# Substitutions in a minibinder against a translation initiation inhibitor

The target is a translation initiation inhibitor.

Target sequence: MTDTADHPYSPAKRVGNHIYVSGALSVDRDYQPVASRREALDAALERMTERLATAGGELRHVVKLTYFVTDLTLREEANQQFHNHFSEARPARTFLEVSRLPYGSTVEIDAIAYVGED

Starting binder: MRIEIEFETDEYGEREVFATVYADDEDELARMRSREGMLAMGERLEAALRANGVEFDALFVGFREQ

Predicted structure:
């Protein structure tokens, strides 16, 4: 079960009650890009969620999402995905249009989560 | 550099801010589209919006050449 083999550091880093996830790309486990617009968004979110879990976090703990997308018109599909997975305490989101991502990916999701007493 | 801002509320009640950042030339555009440049711009736009009392749930940033 290795999904961190090539990273120079952890796929998720916990600092106190905060968890930082980066590099959740829209690739399959062979690092081949997932082509469909919605499938790419789902692949990146699933990867982010898995990394978050290694540090003890769940989606409900996410307070900030940053999307790097090669096509900003993905907004509508991303909004549908977002509302399917987040209900009441929705995180803030920033979408940044990029020229390209590693491995030919079209989506990367970074996240900041807070796992503490509210 | 020039920035155009649009405000929208989606069907779920989320307040959306759309920022289109226009670079003056290709070199500036390339710097803006680097990972570091994009992150810095996103942070600067968030900070500026908050400093001006703009509440929002989502920020969308695109980069174009003028």
């Amino acid at each position: 079960m290795t999904d961190t083999a090539d990273h120079p550091y952890s796929p998720a880093k916990r600092v106190g009650n905060h968890i930082y996830v980066s590099g959740a790309l829209s690739v399959d486990r062979d690092y081949q890009p997932v082509a469909s617009r919605r499938e790419a968004l789902d692949a990146a979110l699933e990867r982010m969620t898995e990394r978050l879990a290694t540090a003890g976090g769940e989606l409900r703990h996410v307070v900030k999402l940053t999307y790097f997308v090669t096509d900003l018109t993905l907004r509508e599909e991303a909004n549908q995905q977002f509302h399917n997975h987040f209900s009441e305490a929705r995180p803030a989101r920033t979408f940044l249009e990029v020229s390209r991502l590693p491995y030919g990916s079209t989506v990367e999701i970074d996240a900041i989560a807070y796992v503490g007493e509210d | 550099m020039r920035i155009e801002i649009e405000f929208e509320t989606d069907e779920y009640g989320e307040r959306e801010v759309f920022a289109t950042v226009y670079a003056d030339d290709e070199d500036e555009l390339a710097r803006m589209r680097s990972r570091e440049g994009m992150l810095a711009m996103g942070e600067r736009l968030e900070a500026a919006l908050r400093a001006n009392g703009v509440e929002f749930d989502a920020l969308f940033v695109g980069f174009r050449e003028q």

Every structure and effect on binding described here came from computation, and none was measured.

## The binder's third strand

Predicted affinity following F60H turned out lower than that of the starting design. Binder Phe60 had packed against target Arg75 and Phe95, whereas the mutant could not be placed on the target with confidence. A smaller, more polar ring may have suited this site poorly.

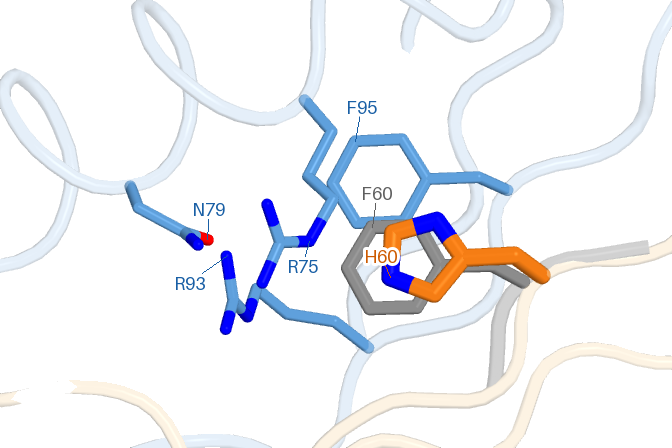
F60H near target Arg75 and Phe95, with the old side chain gray, the new one orange and target residues blue. Here and below, any dashes link polar atoms that lie close in one sampled model; the text goes by what most predictions agree on, which may be fewer bonds.

The A58L mutant was also predicted to be a worse binder than the starting design, which remained the current lead. Binder Ala58 had rested against target Arg93. Leucine may have been too bulky there, but the modelled complex was too uncertain to tell.

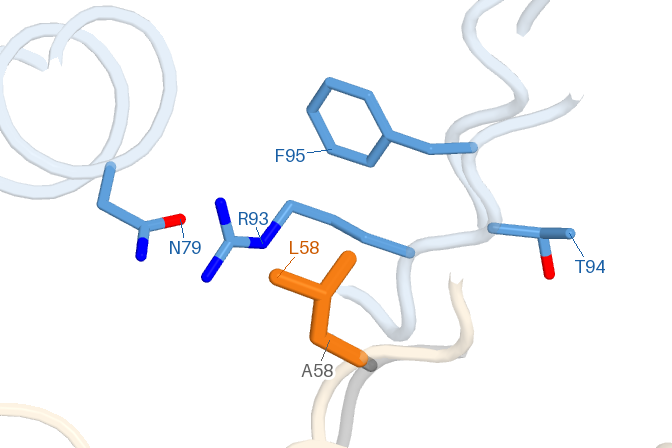
A58L beside target Arg93, Thr94 and Phe95.

## The first two strands and the second helix

Seemingly, the D10N mutant's computed affinity was higher than the current lead's, and the substitution was kept. Position 10, in the first strand, only grazed the target: Asp10 at Asn79 and His83, Asn10 at Arg75 and Asn79. Binder Tyr12, however, gained packing on target Asn79, and binder Glu14 a hydrogen bond to His83. Removing the charge perhaps helped these neighbours settle.

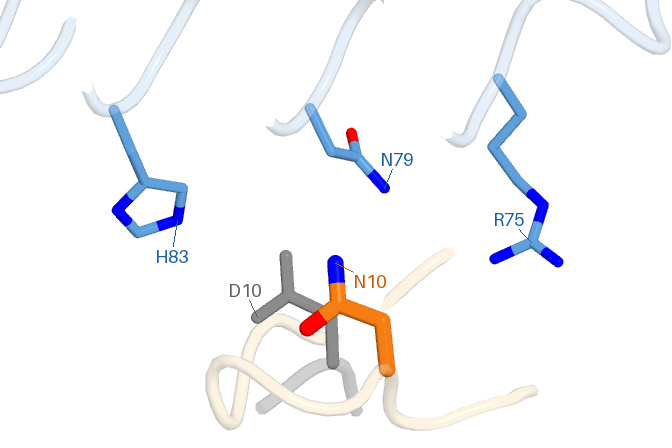
D10N near target Arg75, Asn79 and His83.

With R35Y and E46S in the second helix, predicted affinity decreased relative to the current lead. Tyr35 retained the arginine's packing on target Phe68, but traded salt bridges with Glu108 and Asp110 for a hydrogen bond to Asp110. Binder Ser46 lost the glutamate's salt bridge to target Lys64 and hydrogen bond to Thr94. Either loss of charge pairing could have been responsible.

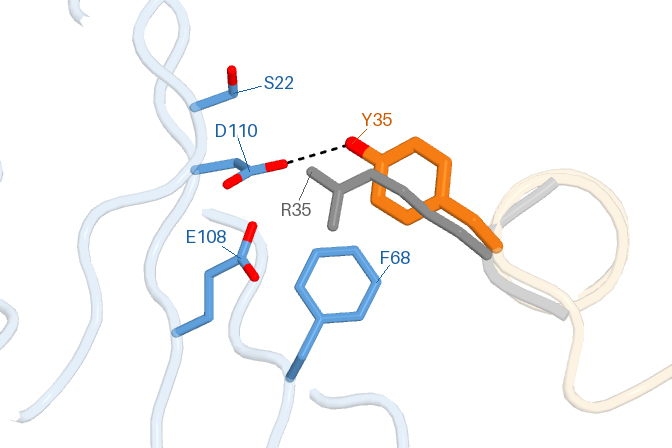
R35Y with target Phe68, Glu108 and Asp110.

When the binder took on E14D and G62A, the result was a predicted improvement in binding, and both were carried forward. In the second strand, Asp14 kept the hydrogen bond to target His83 and the salt bridge to Arg93, but gave up the His83 packing and the Arg90 salt bridge. Binder Ala62, like the glycine, only brushed target Leu72 and Glu97. The contacts did not explain the gain, though alanine may have steadied the third strand.

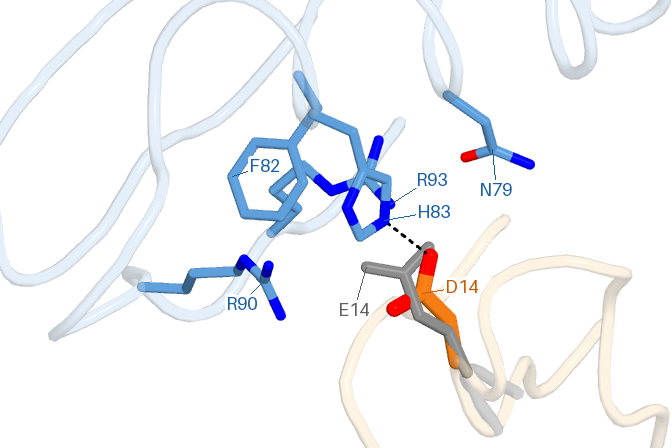
E14D among target His83, Arg90 and Arg93.

## Along the paired strands

Against the target, the form with E8D, A58I and R64L was predicted to perform far worse than the current lead. Binder Asp8 preserved the salt bridge to target Arg75, and Ile58 packed on Phe95 as well as Arg93. Leu64, however, lost the arginine's salt bridge to target Glu97. That loss was a plausible cause, as was extra bulk at position 58.

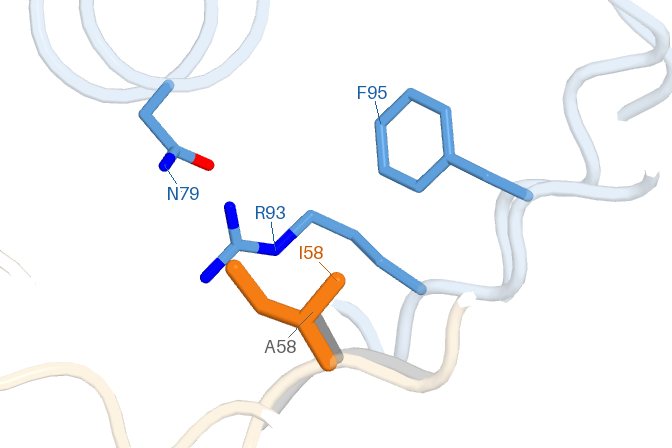
A58I beside target Arg93 and Phe95.

Modelled affinity following M38L and F60E turned out far lower. In the second helix, Met38 had reached target Phe68, Leu96 and Val98, while Leu38 reached only Phe68. Binder Glu60 formed a salt bridge with target Arg75 and still touched Phe95, but lost the ring's contact with Leu72. Binder Asp14 also exchanged its His83 hydrogen bond for an Arg90 salt bridge. Alongside F60H, this suggested that position 60 preferred a nonpolar ring, although M38L may have contributed.

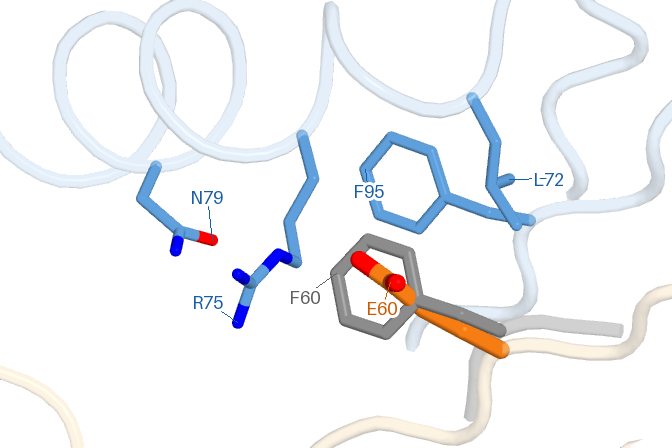
F60E among target Leu72, Arg75 and Phe95.

The mutant combining N10H, L59Q and V61L was predicted to be a far worse binder than the current lead. Binder residues 59 and 61 kept their backbone hydrogen bonds to the target strand carrying Arg93, Phe95 and Glu97. Gln59 added a hydrogen bond to target Thr94, and His10 packed on Arg75. Elsewhere, binder Phe63 gained contact with Leu96, but Tyr12 left Asn79 and Glu46 lost its bond to Thr94. These mixed changes identified no single cause.

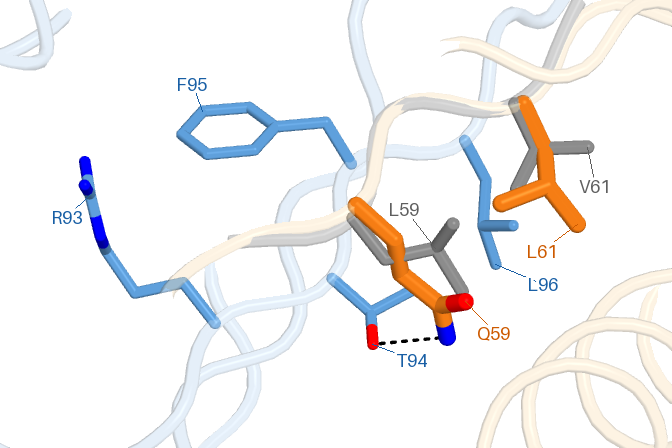
V61L and L59Q along target Arg93, Thr94, Phe95 and Leu96.

## The binder's arginines

For M32Q with R35S, computed affinity appeared lower than the current lead's. Binder position 32, in the first helix, made no lasting contact as either residue. Ser35 lost the packing on target Phe68 and both salt bridges, making it the likelier cause.

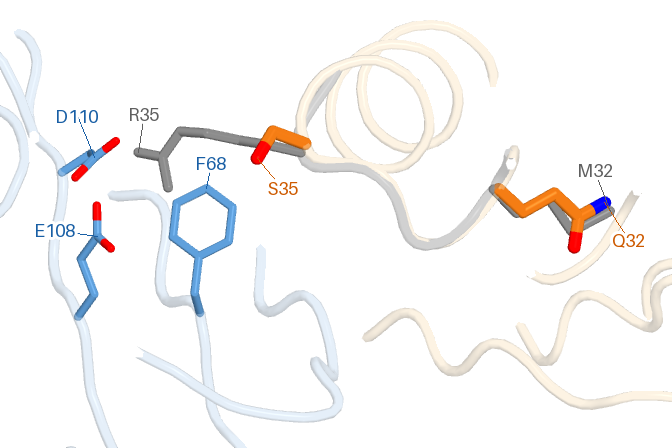
R35S and M32Q, with target Phe68, Glu108 and Asp110.

With R35P alone, predicted affinity decreased relative to the current lead. Proline forfeited the same contacts and may also have disturbed the helix. Arginine seemed suited to this site because its long chain could lie on target Phe68 while its charged tip met two carboxylates.

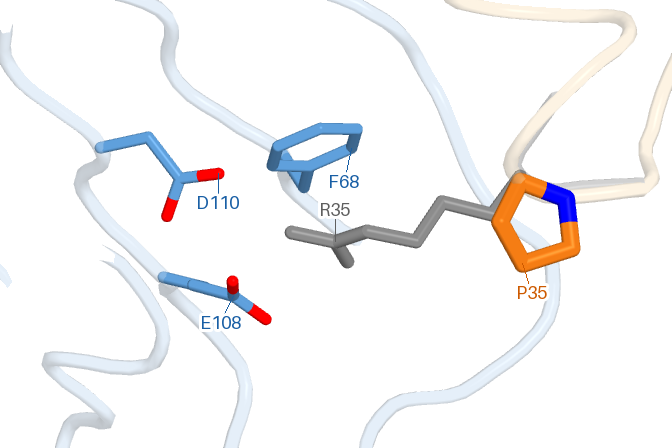
R35P near target Phe68, Glu108 and Asp110.

Giving the binder R64Q resulted in a predicted loss of binding. Neutral glutamine, in the third strand, made no stable contact where arginine had paired with target Glu97, and binder Met38 slipped off Leu96. This single substitution supported a role for the salt bridge that R64L had also removed.

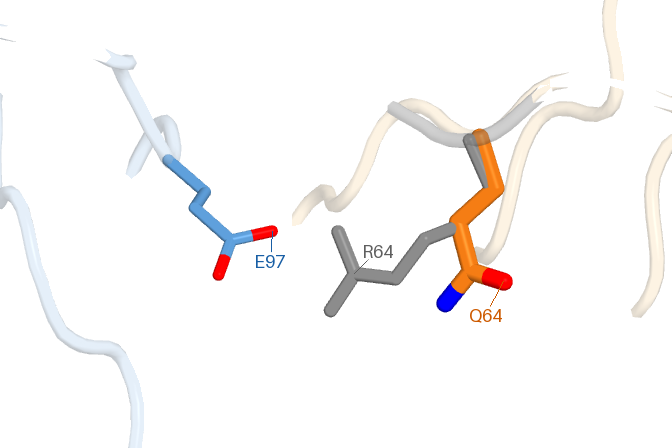
R64Q near target Glu97.

## Around target Arg75 and Phe68

The form with E8W, F18Q and A62K was predicted to perform about on a par with the current lead, and was not adopted. At target Arg75, binder Trp8 replaced a salt bridge with packing, while Gln18 replaced packing with a hydrogen bond. Binder Lys62 packed on target Leu72 and Glu97. The site may have tolerated all three, or gains and losses may have cancelled.

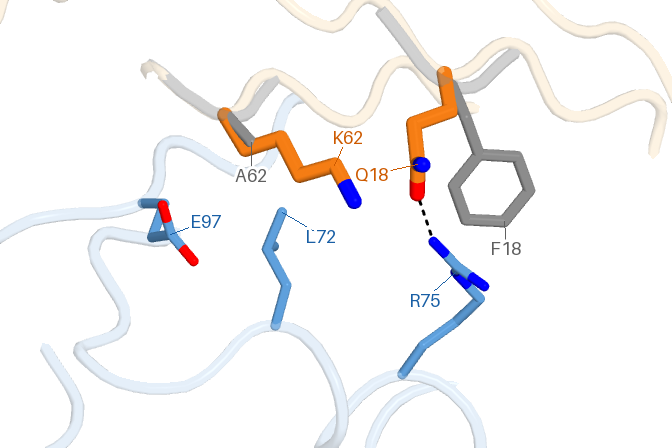
A62K and F18Q with target Leu72, Arg75 and Glu97.

Predicted affinity following T9V was essentially unchanged, so the current lead stood. Neither residue at this first-strand position held a contact with the target. Binder Met38 lost its packing on target Leu96 without evident cost.

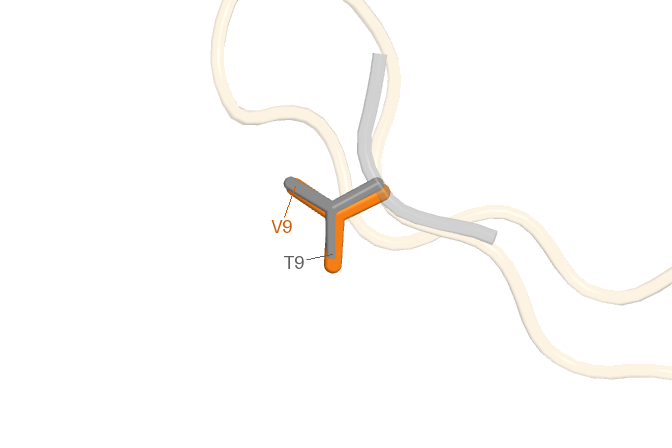
T9V, with no target residue close enough to be drawn.

The mutant carrying F18H, R35K and A51S was predicted to be a far worse binder than the current lead. Binder His18 still packed on target Arg75 and added a hydrogen bond. Lys35 retained the Phe68 packing and both salt bridges, and position 51, in the second helix, stayed off the target. The contacts left the drop unexplained, though lysine may have been a poor substitute for arginine's broad, flat tip.

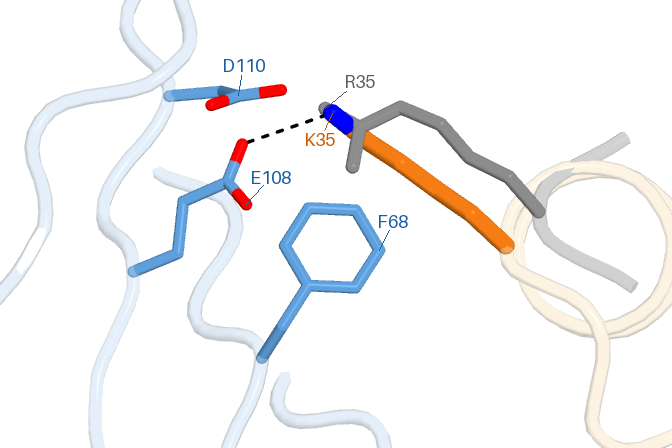
R35K with target Phe68, Glu108 and Asp110.

With F18H, G37N and M38A, computed affinity appeared higher than the current lead's, and all three were kept. Binder His18 packed on target Arg75 as the phenylalanine had, and position 37 remained out of contact. Ala38 gave up the methionine's packing, only skimming target Leu96, Glu97 and Val98. Binder Arg33, in the first helix, gained a salt bridge to target Glu97, packing on Val98 and a backbone hydrogen bond with Ser99. The smaller residue 38 may have let that helix approach, but no mutant isolated its effect.

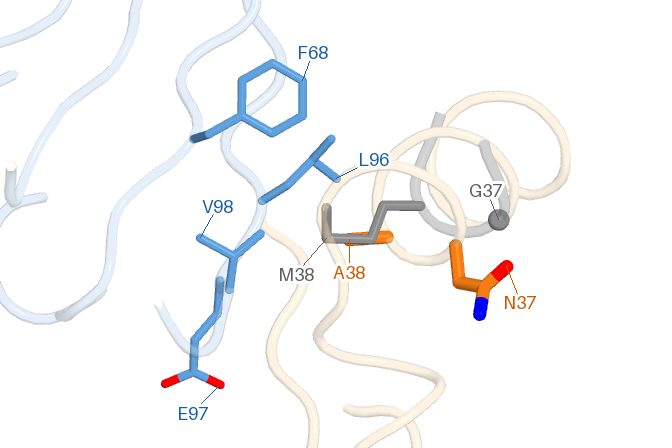
M38A and G37N near target Phe68, Leu96, Glu97 and Val98.

With D14P and R35K, predicted affinity decreased sharply relative to the current lead, and both were discarded. Binder Pro14 lost the bonds to target His83 and Arg93, and nearby Tyr12 lost its packing on Asn79, Gln80 and His83. Lys35 kept its contacts with target Phe68 and Glu108 but not Asp110. Proline may have distorted the second strand, although R35K had now featured in two large losses.

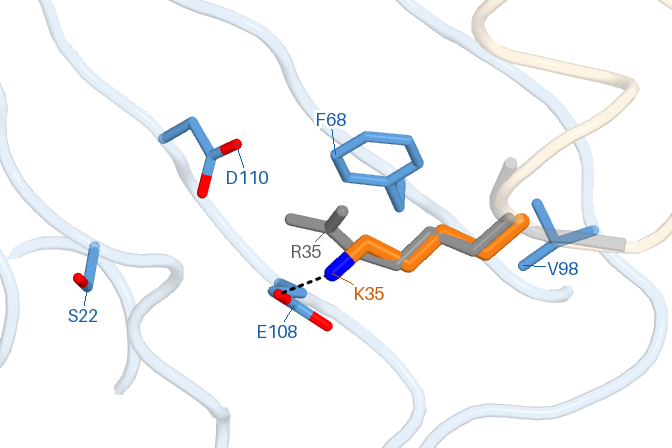
R35K with target Phe68, Val98, Glu108 and Asp110.

## The complete interface

The best design carried D10N, E14D, F18H, G37N, M38A and G62A. It was predicted to bind far better than the starting design, with a confidently modelled interface.

Final binder: MRIEIEFETNEYGDREVHATVYADDEDELARMRSRENALAMGERLEAALRANGVEFDALFVAFREQ

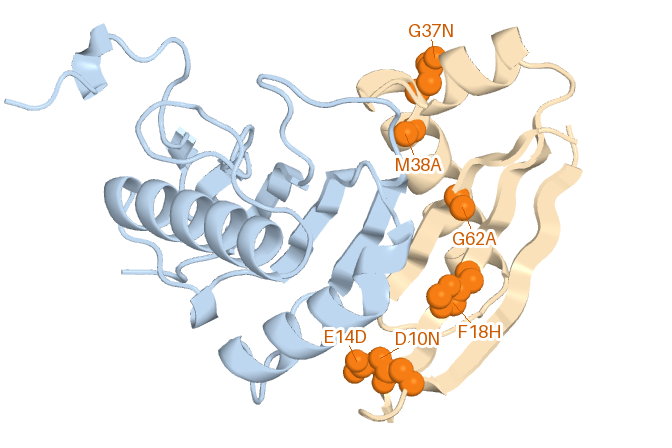
The final complex, with the target pale blue, the binder pale orange and side chains that differ from the start as orange spheres.

The predictions favored a binder whose third strand paired, through the backbones of Leu59 and Val61, with target residues 93 to 97. Beside that pairing, they favored a small residue at binder position 58 and phenylalanine at 60, against target Leu72, Arg75 and Phe95.

They also favored binder arginines at 35, spanning target Phe68, Glu108 and Asp110, and at 64, facing Glu97. Alanine at 38 accompanied a further contact with Glu97 from binder Arg33. On the target's helical side, the best design placed Glu8, Glu16 and His18 against Arg75, Tyr12 against Asn79, Gln80 and His83, and Asp14 between His83 and Arg93. Neutral asparagine was preferred to aspartate at binder position 10.

The predictions argued against replacing binder Arg35, even with lysine, and against neutral residues at 64, polar residues at 60, bulk at 58 and proline at 14. Several of these cautions rested on combined substitutions or uncertain complexes.